The target was an archaeal GFO/IDH/MocA-like oxidoreductase domain-containing protein, possibly just one domain of it. Its site combined a helical face of mixed hydrophobic and acidic side chains with neighboring loops.

Target sequence: MSSKRVGPYNPRIRDVGIIIDLGVHDIDIMSFLLEEKVKTVYATGGKRIHPFEDFATILMTFGNTCTGLIDTNWHTPHKVRSLTVVADKGIAEVDYIEQKLILFDKEWEKDAKIERKEPLAIELDCFINYLKKNTAPPVSGEEGLHALEVAISAIDSYMNNKIIKI

Starting 68-residue minibinder: SRPHEYNGRAQRVLLRFARSAERLLRNKGDKKRAQRTINLGKRFAKYYPTSKEVIDAIDFLDKLVKSQ

Modelled complex:
């Protein structure tokens, strides 16, 4: 699965880099959706205008079969908050800004349009409600500590150009 | 006087590590998990500024774990 969490820079309210401020949210979401902890992380990133990292790309592995990719920066003039999930049932695309969900099933062709399916619509509503509920800081509870550990390891990874095992 | 520096996101994260480590050490006696949590706090503090009081609390917990 992959996420994009980008937007303009606001220097007055941030005393951390983008991996801790924004990236940790997508780490937590991906671990929640996969019901798996992150096993390895590799990240690139840096700083252009912020005293800490203001852009990053974070590649994660979950167990043996799943990967997550996070693209985040403070150099995009318009906010984009999106998630793409590739699953056995199809592809889900989430836009958090427009609060929009698009689903493509495995029977998708080149111009596929997904007609509404009741069980899938219920599953997607639960997913949207989870995302709305997870607007709070991810540092509460044991799951929050894992996401922070992965975020810190992503910082280590980009600074040392190394794959980090969790 | 700069009180806003101590109420930032970096300080809240570091306090979370310190409180978690203290809880593991005092309430469960889980030395290994407490040391791991202290080490995460130290790794975080290497990259982000925070208050001296919180750093001193982490150093105190680190010494306490090592004395056991």
């Amino acid at each position: 699965m992959s996420s994009k969490r980008v937007g303009p820079y606001n220097p007055r309210i941030r005393d951390v880099g983008i991996i801790i401020d924004l990236g940790v949210h997508d780490i937590d979401i991906m671990s929640f959706l996969l019901e798996e902890k992150v096993k390895t992380v590799y990240a690139t990133g840096g700083k252009r205008i912020h005293p800490f990292e203001d852009f990053a790309t974070i590649l994660m592995t979950f167990g043996n079969t799943c990967t997550g990719l996070i693209d985040t920066n403070w150099h995009t003039p318009h906010k984009v908050r999106s998630l793409t999930v590739v699953a056995d049932k199809g592809i889900a695309e989430v836009d958090y800004i427009e609060q929009k969900l698009i689903l493509f099933d495995k029977e998708w062709e080149k111009d596929a349009k997904i007609e509404r399916k009741e069980p899938l619509a219920i599953e997607l509503d639960c997913f949207i409600n989870y995302l709305k509920k997870n607007t709070a800081p991810p540092v509460s509870g044991e799951e929050g500590l894992h996401a922070l550990e992965v975020a810190i390891s992503a910082i280590d990874s980009y600074m040392n150009n190394k794959i980090i095992k969790i | 006087s700069r009180p806003h520096e101590y109420n930032g996101r970096a300080q809240r994260v570091l306090l979370r590590f310190a409180r978690s480590a203290e809880r593991l050490l005092r309430n469960k006696g889980d030395k290994k998990r407490a040391q791991r949590t202290i080490n995460l706090g130290k790794r975080f503090a290497k990259y982000y500024p925070t208050s001296k009081e919180v750093i001193d609390a982490i150093d105190f917990l680190d010494k306490l774990v090592k004395s056991q």

All structures and outcomes here were computed rather than measured, with changes in binding reflecting how a predictive model rated each variant's interface.

The target's helical face offered Leu145, Leu148, Ile152 and Ile155, bordered by Glu142, Glu149 and Asp156. Beside it lay target residues Ile13 to Asp21 and a loop carrying Phe52 and Glu53. The binder met these with two helices and the loop after them. Each candidate was made from, and compared with, the best design so far, called the incumbent.

## Candidate 1

Arg9Glu, Arg16Phe and Arg36Lys together scored above the starting design. In the binder's first helix, Glu9 kept the backbone hydrogen bond to target Asp15 and added a salt bridge to target Arg14, despite sitting near the target's acidic Asp21. Phe16 exchanged arginine's hydrogen bond to the target Val139 backbone for packing against Ser140, Gly144, Leu145 and Leu148, a plausible home for a nonpolar ring. In the second helix, Lys36 preserved the salt bridge to target Glu149. All three edits were carried forward.

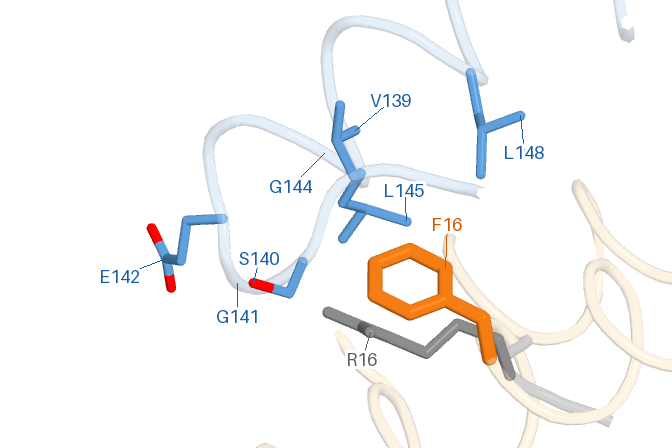
Arg16Phe, with the old side chain gray, the new one orange and target residues, including Leu145 and Leu148, blue. Only one of the repeated predictions is pictured each time, with dashes for its possible hydrogen bonds; only those that persist from model to model count as bonds in the text.

## Candidate 2

Pro3Arg, Phe16Ile and Arg33Trp scored far below the incumbent. No reliable binding arrangement was predicted, so only the old contacts offered clues. Binder Pro3 had no steady partner, but isoleucine replaced the ring lying on the target's leucines, and tryptophan could not reproduce Arg33's salt bridge to target Glu142.

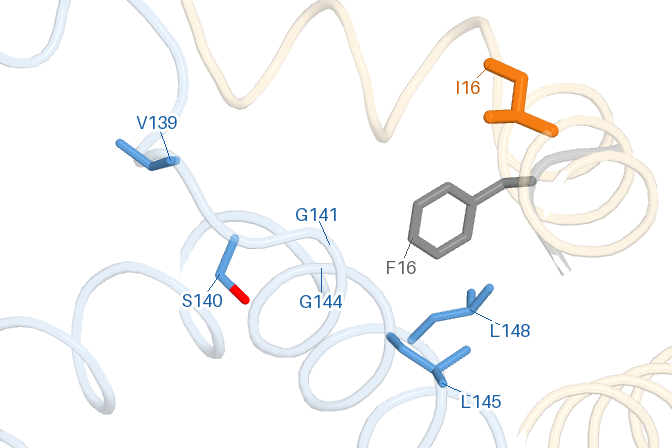
Phe16Ile beside target Ser140, Gly144, Leu145 and Leu148.

## Candidate 3

The combination of Glu9Thr, Phe17His and Leu40Met was computed to be unfavorable. Its placement was uncertain. Threonine removed the charge paired with target Arg14, while histidine put a polar ring where binder Phe17 had covered target Leu145, Leu148 and Ile152. Either could have outweighed the conservative swap beside target Glu149.

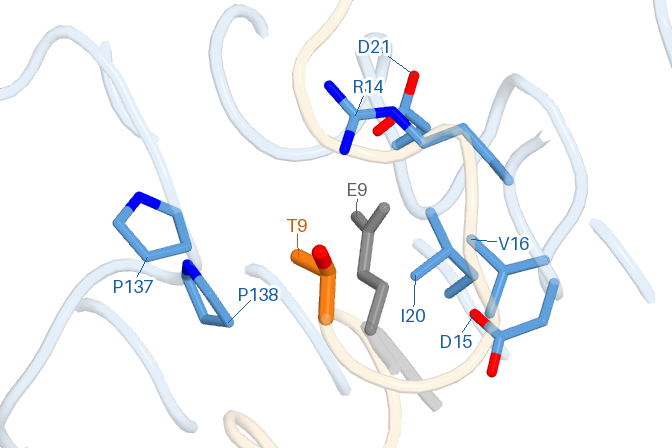
Glu9Thr overlaid on the earlier pose, near target Arg14, Asp15 and Asp21.

## Candidate 4

With Phe16Gln, Leu24Lys and Arg33Tyr, the design scored below the incumbent. The model could not place it confidently. Binder Leu24 had only grazed target Glu142, so the likelier costs were Phe16's hydrophobic packing and Arg33's pairing with that glutamate.

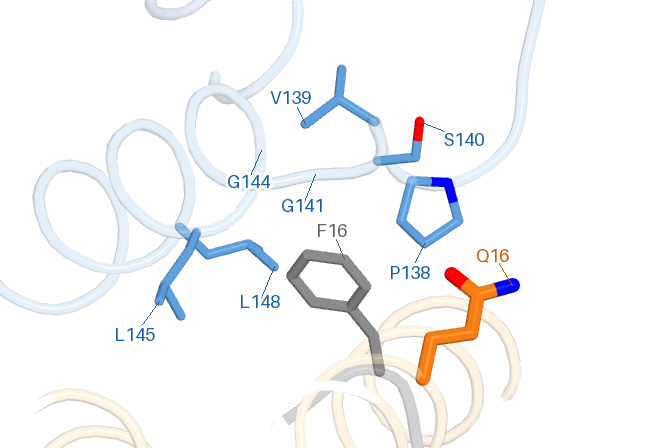
Phe16Gln overlaid on the earlier pose, by target Leu145 and Leu148.

## Candidate 5

Val13Thr, Arg33Tyr and Phe44Gln were computed to be strongly unfavorable. No dependable pose emerged. Besides removing the charge at position 33, the edits put polar groups at two hydrophobic contacts: binder Val13 on target Leu148, and binder Phe44 on target Ile20 and Ile152. Such surfaces offer little to replace a polar group's hydrogen bonds with water.

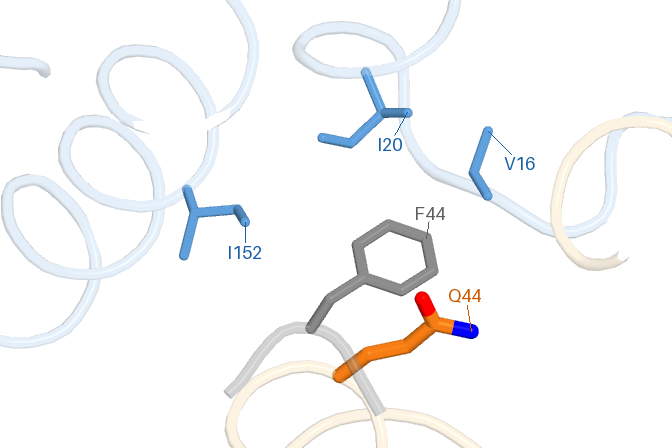
Phe44Gln overlaid on the earlier pose, facing target Val16, Ile20 and Ile152.

## Candidate 6

A candidate carrying Phe16Trp, Leu40His and Tyr48Lys scored far below the incumbent. Its interface was unresolved. Binder Tyr48 had nestled among target Val16, Gly17, Ile20, Phe52 and Ile155, hydrogen bonding to Glu53 and the Gly17 backbone. Lysine would imitate that ring poorly, though the bulkier residue 16 or the histidine near target Glu149 may also have contributed.

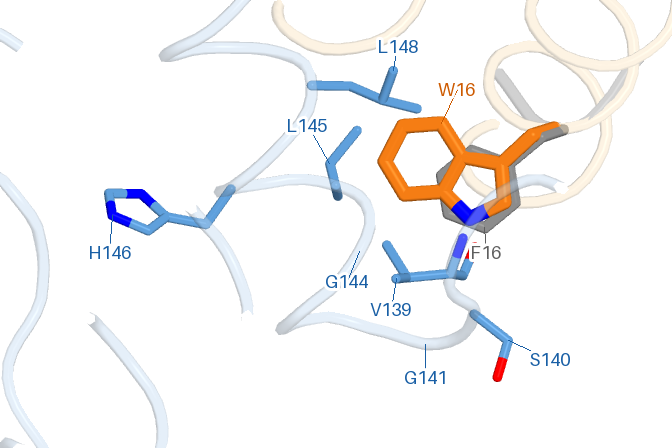
Phe16Trp overlaid on the earlier pose, next to target Gly144, Leu145 and Leu148.

## Candidate 7

Phe17Leu, Leu40Ser and Arg43Ile scored far above the incumbent. Binder Leu17 touched only target Leu148, Ser40 still lay against target Glu149, and Ile43 packed on target Ile152 and Asp156, giving up arginine's salt bridge to the latter. Target Glu149 lost binder Lys36 as a partner but gained a salt bridge from Arg33 and a hydrogen bond from Thr37. Smaller side chains may have let the helices settle better, although the contacts did not fully explain so large a gain. This became the incumbent.

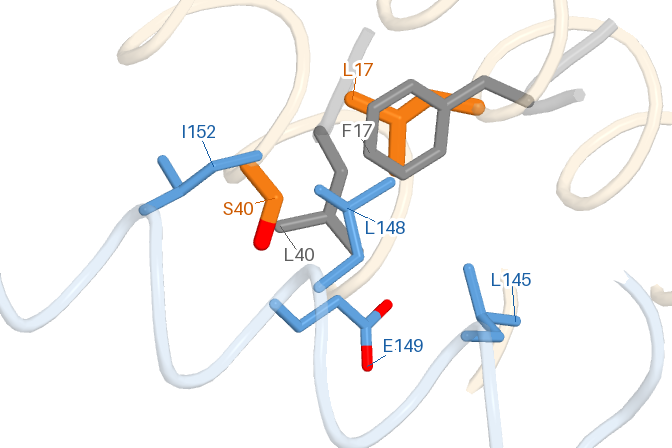
Phe17Leu and Leu40Ser with target Leu145, Leu148, Glu149 and Ile152.

## Candidate 8

Ser20Ala, Lys28Glu and Thr50Val were computed to be favorable. Binder residue 20 still packed on target Leu145, and alanine, nonpolar and helix-friendly, plausibly suited that spot. Glu28 gave up lysine's salt bridge to target Glu142, and position 50 made no steady contact before or after. Elsewhere, binder Asn7 gained a backbone-to-backbone hydrogen bond with target Ile13. The three edits were kept.

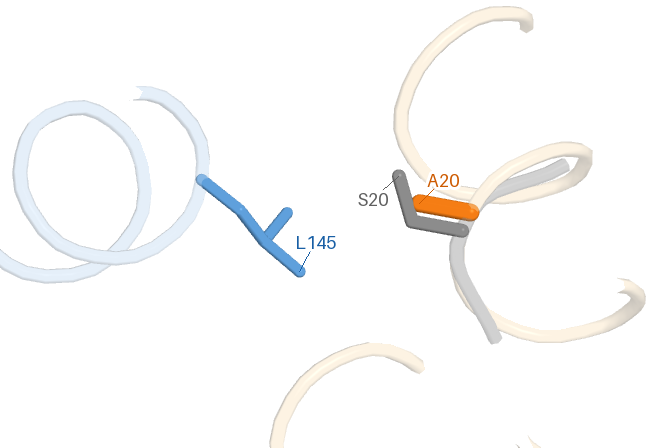
Ser20Ala against target Leu145.

## Candidate 9

Introducing Leu17Glu, Arg33Glu and Ser40Gln left the design scoring far below the incumbent. No trustworthy complex was predicted. Binder Arg33 had bridged target Glu142 and Glu149, so reversing its charge probably turned attraction into repulsion. Glu17 also brought a charge to target Leu148, and Gln40 added bulk beside Glu149.

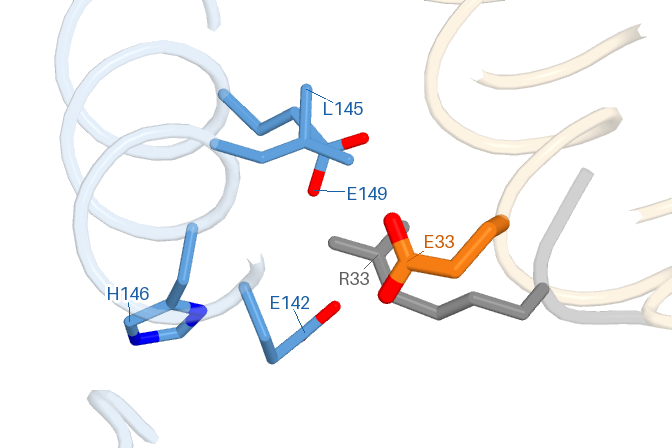
Arg33Glu overlaid on the earlier pose, near target Glu142 and Glu149.

## Candidate 10

Ile43Met, Lys46Arg and Tyr48Glu were computed to be highly unfavorable. The binder's position was uncertain. The first two edits, near target Asp156, were chemically mild. The third seemed likelier to matter, removing the ring from target Val16, Phe52 and Ile155 and offering an acid to Glu53.

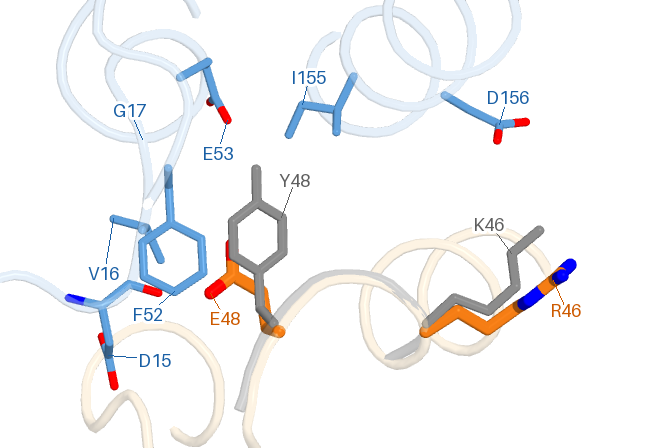
Tyr48Glu and Lys46Arg overlaid on the earlier pose, with target Phe52, Glu53, Ile155 and Asp156.

## Candidate 11

The set Glu9Ile, Ala18Val and Phe44Leu scored far below the incumbent. Binder Ile9 retained contact with target Asp15 and Val16 but lost the Arg14 salt bridge, and binder Tyr6 and Asn7 lost contacts with the same target loop. Leu44 reached target Ile152 but no longer Ile20. Position 18 stayed off the interface. Losses at two separate patches probably added up.

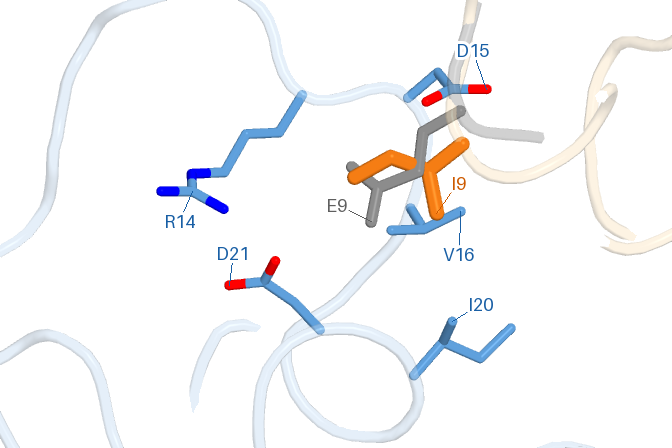
Glu9Ile beside target Arg14, Asp15, Val16 and Asp21.

## Candidate 12

Glu9Arg, Arg33Leu and Phe44Pro proved strongly unfavorable in the computation. They yielded no convincing pose. Restoring arginine at binder position 9 set a positive charge near target Arg14, leucine removed the bridges to target Glu142 and Glu149, and proline both removed a packing ring and risked kinking the second helix.

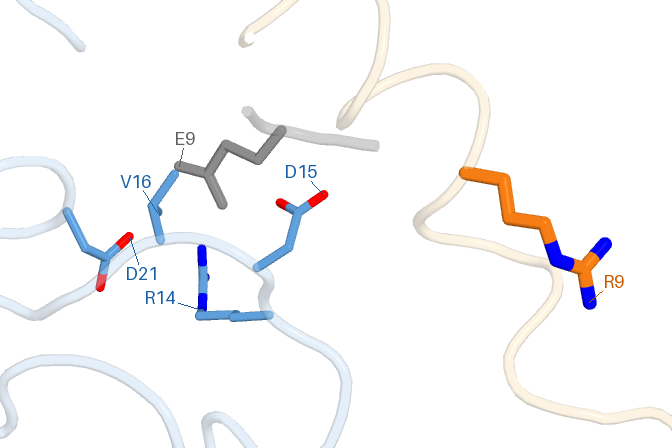
Glu9Arg overlaid on the earlier pose, near target Arg14 and Asp21.

## Candidate 13

Glu9Asp, Ala10Gly and Ala20Gly scored below the incumbent. Binder Asp9 kept the negative charge but made no bridge to target Arg14, lying near the like-charged Asp15 instead, which suggested that reach mattered too. The glycines only brushed target Asp15 and Leu145, where the alanines had packed, and may have loosened the first helix.

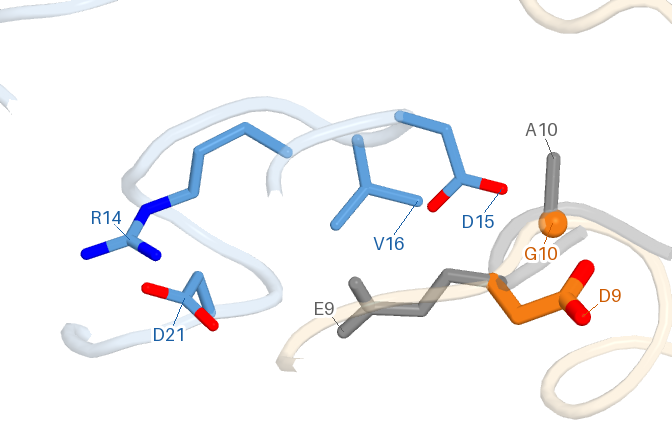
Glu9Asp and Ala10Gly with target Arg14, Asp15 and Val16.

## Candidate 14

Combining Glu9Ile, Lys31Val and Phe44Leu was computed to be very unfavorable. Binder position 31 had no steady contact either way. As in candidate 11, the binder lost the bridge to target Arg14, the Tyr6 and Asn7 loop contacts, and packing on target Ile20. The repeat implicated the two shared edits without separating them.

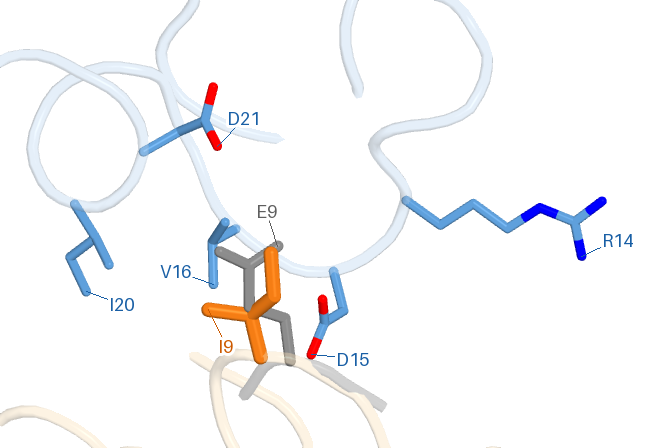
Glu9Ile among target Arg14, Asp15, Val16 and Ile20.

## Candidate 15

Glu9Ile, Ala10Ser and Lys36Arg scored below the incumbent. Binder Ser10 added a hydrogen bond to target Asp15, and residue 36 remained marginal near target Glu149, but the Arg14 bridge and the Tyr6 and Asn7 contacts disappeared again. The drop was milder than when Phe44Leu accompanied Glu9Ile, hinting that the ring mattered, though the other edits differed too.

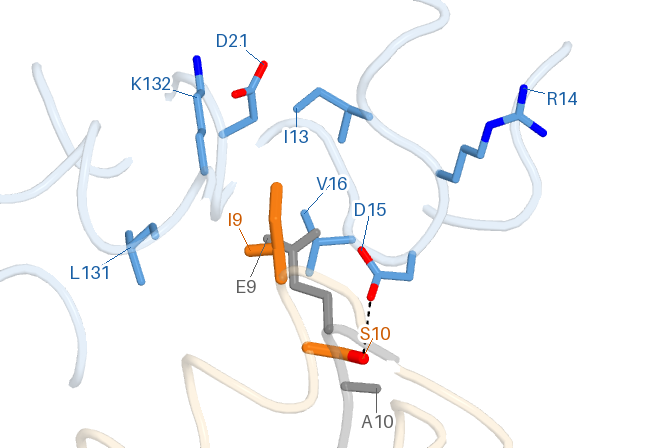
Glu9Ile and Ala10Ser by target Ile13, Arg14 and Asp15.

## Candidate 16

For Tyr6Arg, Glu9Val and Tyr47Gln, the computed effect was strongly unfavorable. Binder Arg6 abandoned tyrosine's packing on target Ile13 and Asp15, and Val9 could not pair with Arg14. Gln47 touched only target Met159, whereas tyrosine had also packed on Ile155 and Asp156 and hydrogen bonded to Asp156 and Asn160. Both ends of the interface thus thinned.

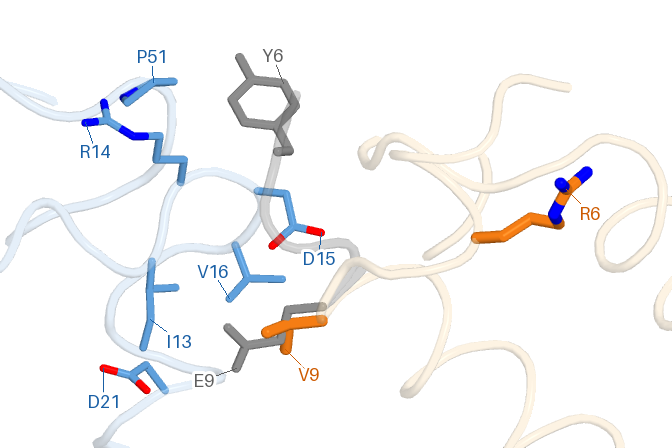
Glu9Val and Tyr6Arg near target Ile13, Arg14 and Asp15.

## Candidate 17

Asn7Leu, Ala10Ile and Tyr47Asn scored well below the incumbent, a large drop. The prediction left the pose unsettled. Asparagine was probably too short to replace binder Tyr47 across target Ile155 to Asn160. The other edits may have disturbed the close backbone contacts with target Ile13 and Asp15.

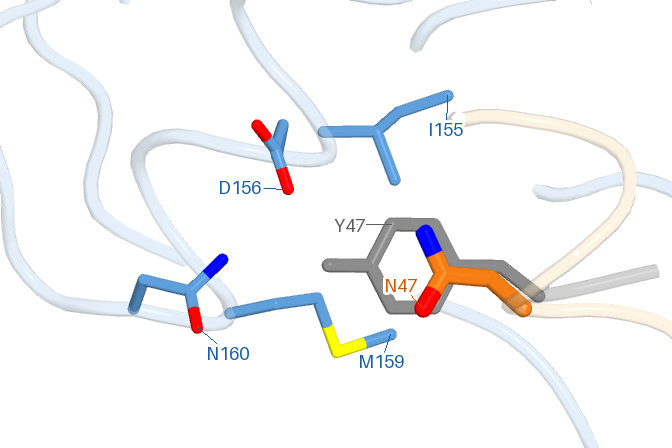
Tyr47Asn overlaid on the earlier pose, with target Ile155, Asp156, Met159 and Asn160.

## Candidate 18

Ala10Arg, Lys36Leu and Tyr48Trp were computed to be highly unfavorable. No reliable placement was found. Binder Lys36 had been peripheral, but arginine may have crowded target Asp15, and tryptophan, though aromatic, lacked the tyrosine hydroxyl suited to bonding with target Glu53.

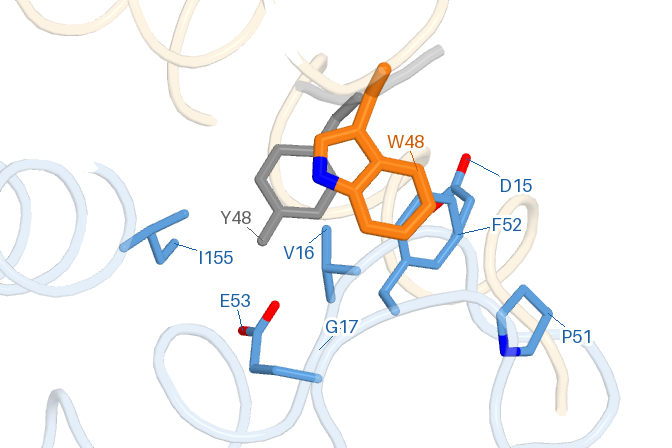
Tyr48Trp overlaid on the earlier pose, among target Val16, Phe52, Glu53 and Ile155.

## The final design

Candidate 8 remained the best overall, scoring far above the start with a confidently predicted interface. It carried Arg9Glu, Arg16Phe, Phe17Leu, Ser20Ala, Lys28Glu, Arg36Lys, Leu40Ser, Arg43Ile and Thr50Val.

Final sequence: SRPHEYNGEAQRVLLFLARAAERLLRNEGDKKRAQKTINSGKIFAKYYPVSKEVIDAIDFLDKLVKSQ

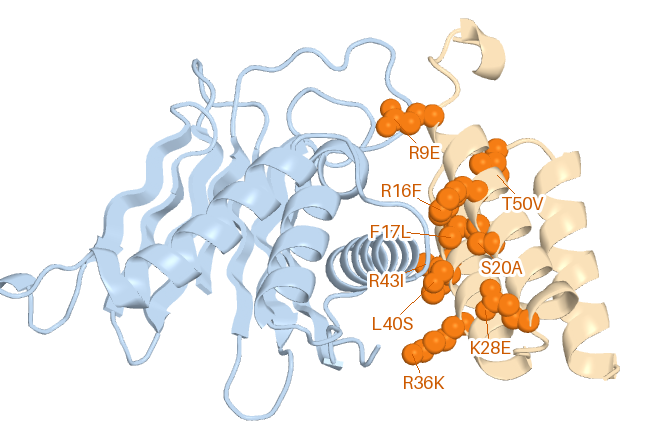
The final complex, with the target pale blue, the binder pale orange and side chains differing from the start as orange spheres.

## What the target wanted

Because edits always came in groups, preferences at single positions were inferences. Along the binder's first helix, the predictions favored glutamate at 9 to reach target Arg14 and a small alanine at 10 against Asp15, with Tyr6 and Asn7 holding the same loop. Nonpolar Val13, Phe16 and Leu17 covered target Leu148, and Ala20 met Leu145.

Along the second helix, they favored arginine at 33 for target Glu142 and Glu149, small polar Thr37 and Ser40 beside Glu149, and isoleucine at 43 on Ile152. Three binder aromatics completed the interface: Phe44 spanning target Ile20 and Ile152, Tyr47 reaching Asp156 and Asn160, and Tyr48 packing on Val16, Phe52 and Ile155 while bonding to Glu53.

The predictions argued against replacing those aromatics, shortening or neutralizing Glu9, removing Arg33's positive charge, putting polar groups on the hydrophobic patches, and introducing glycine or proline into the helices. Not every salt bridge needed keeping: those from binder positions 28, 36 and 43 were lost as predicted binding improved.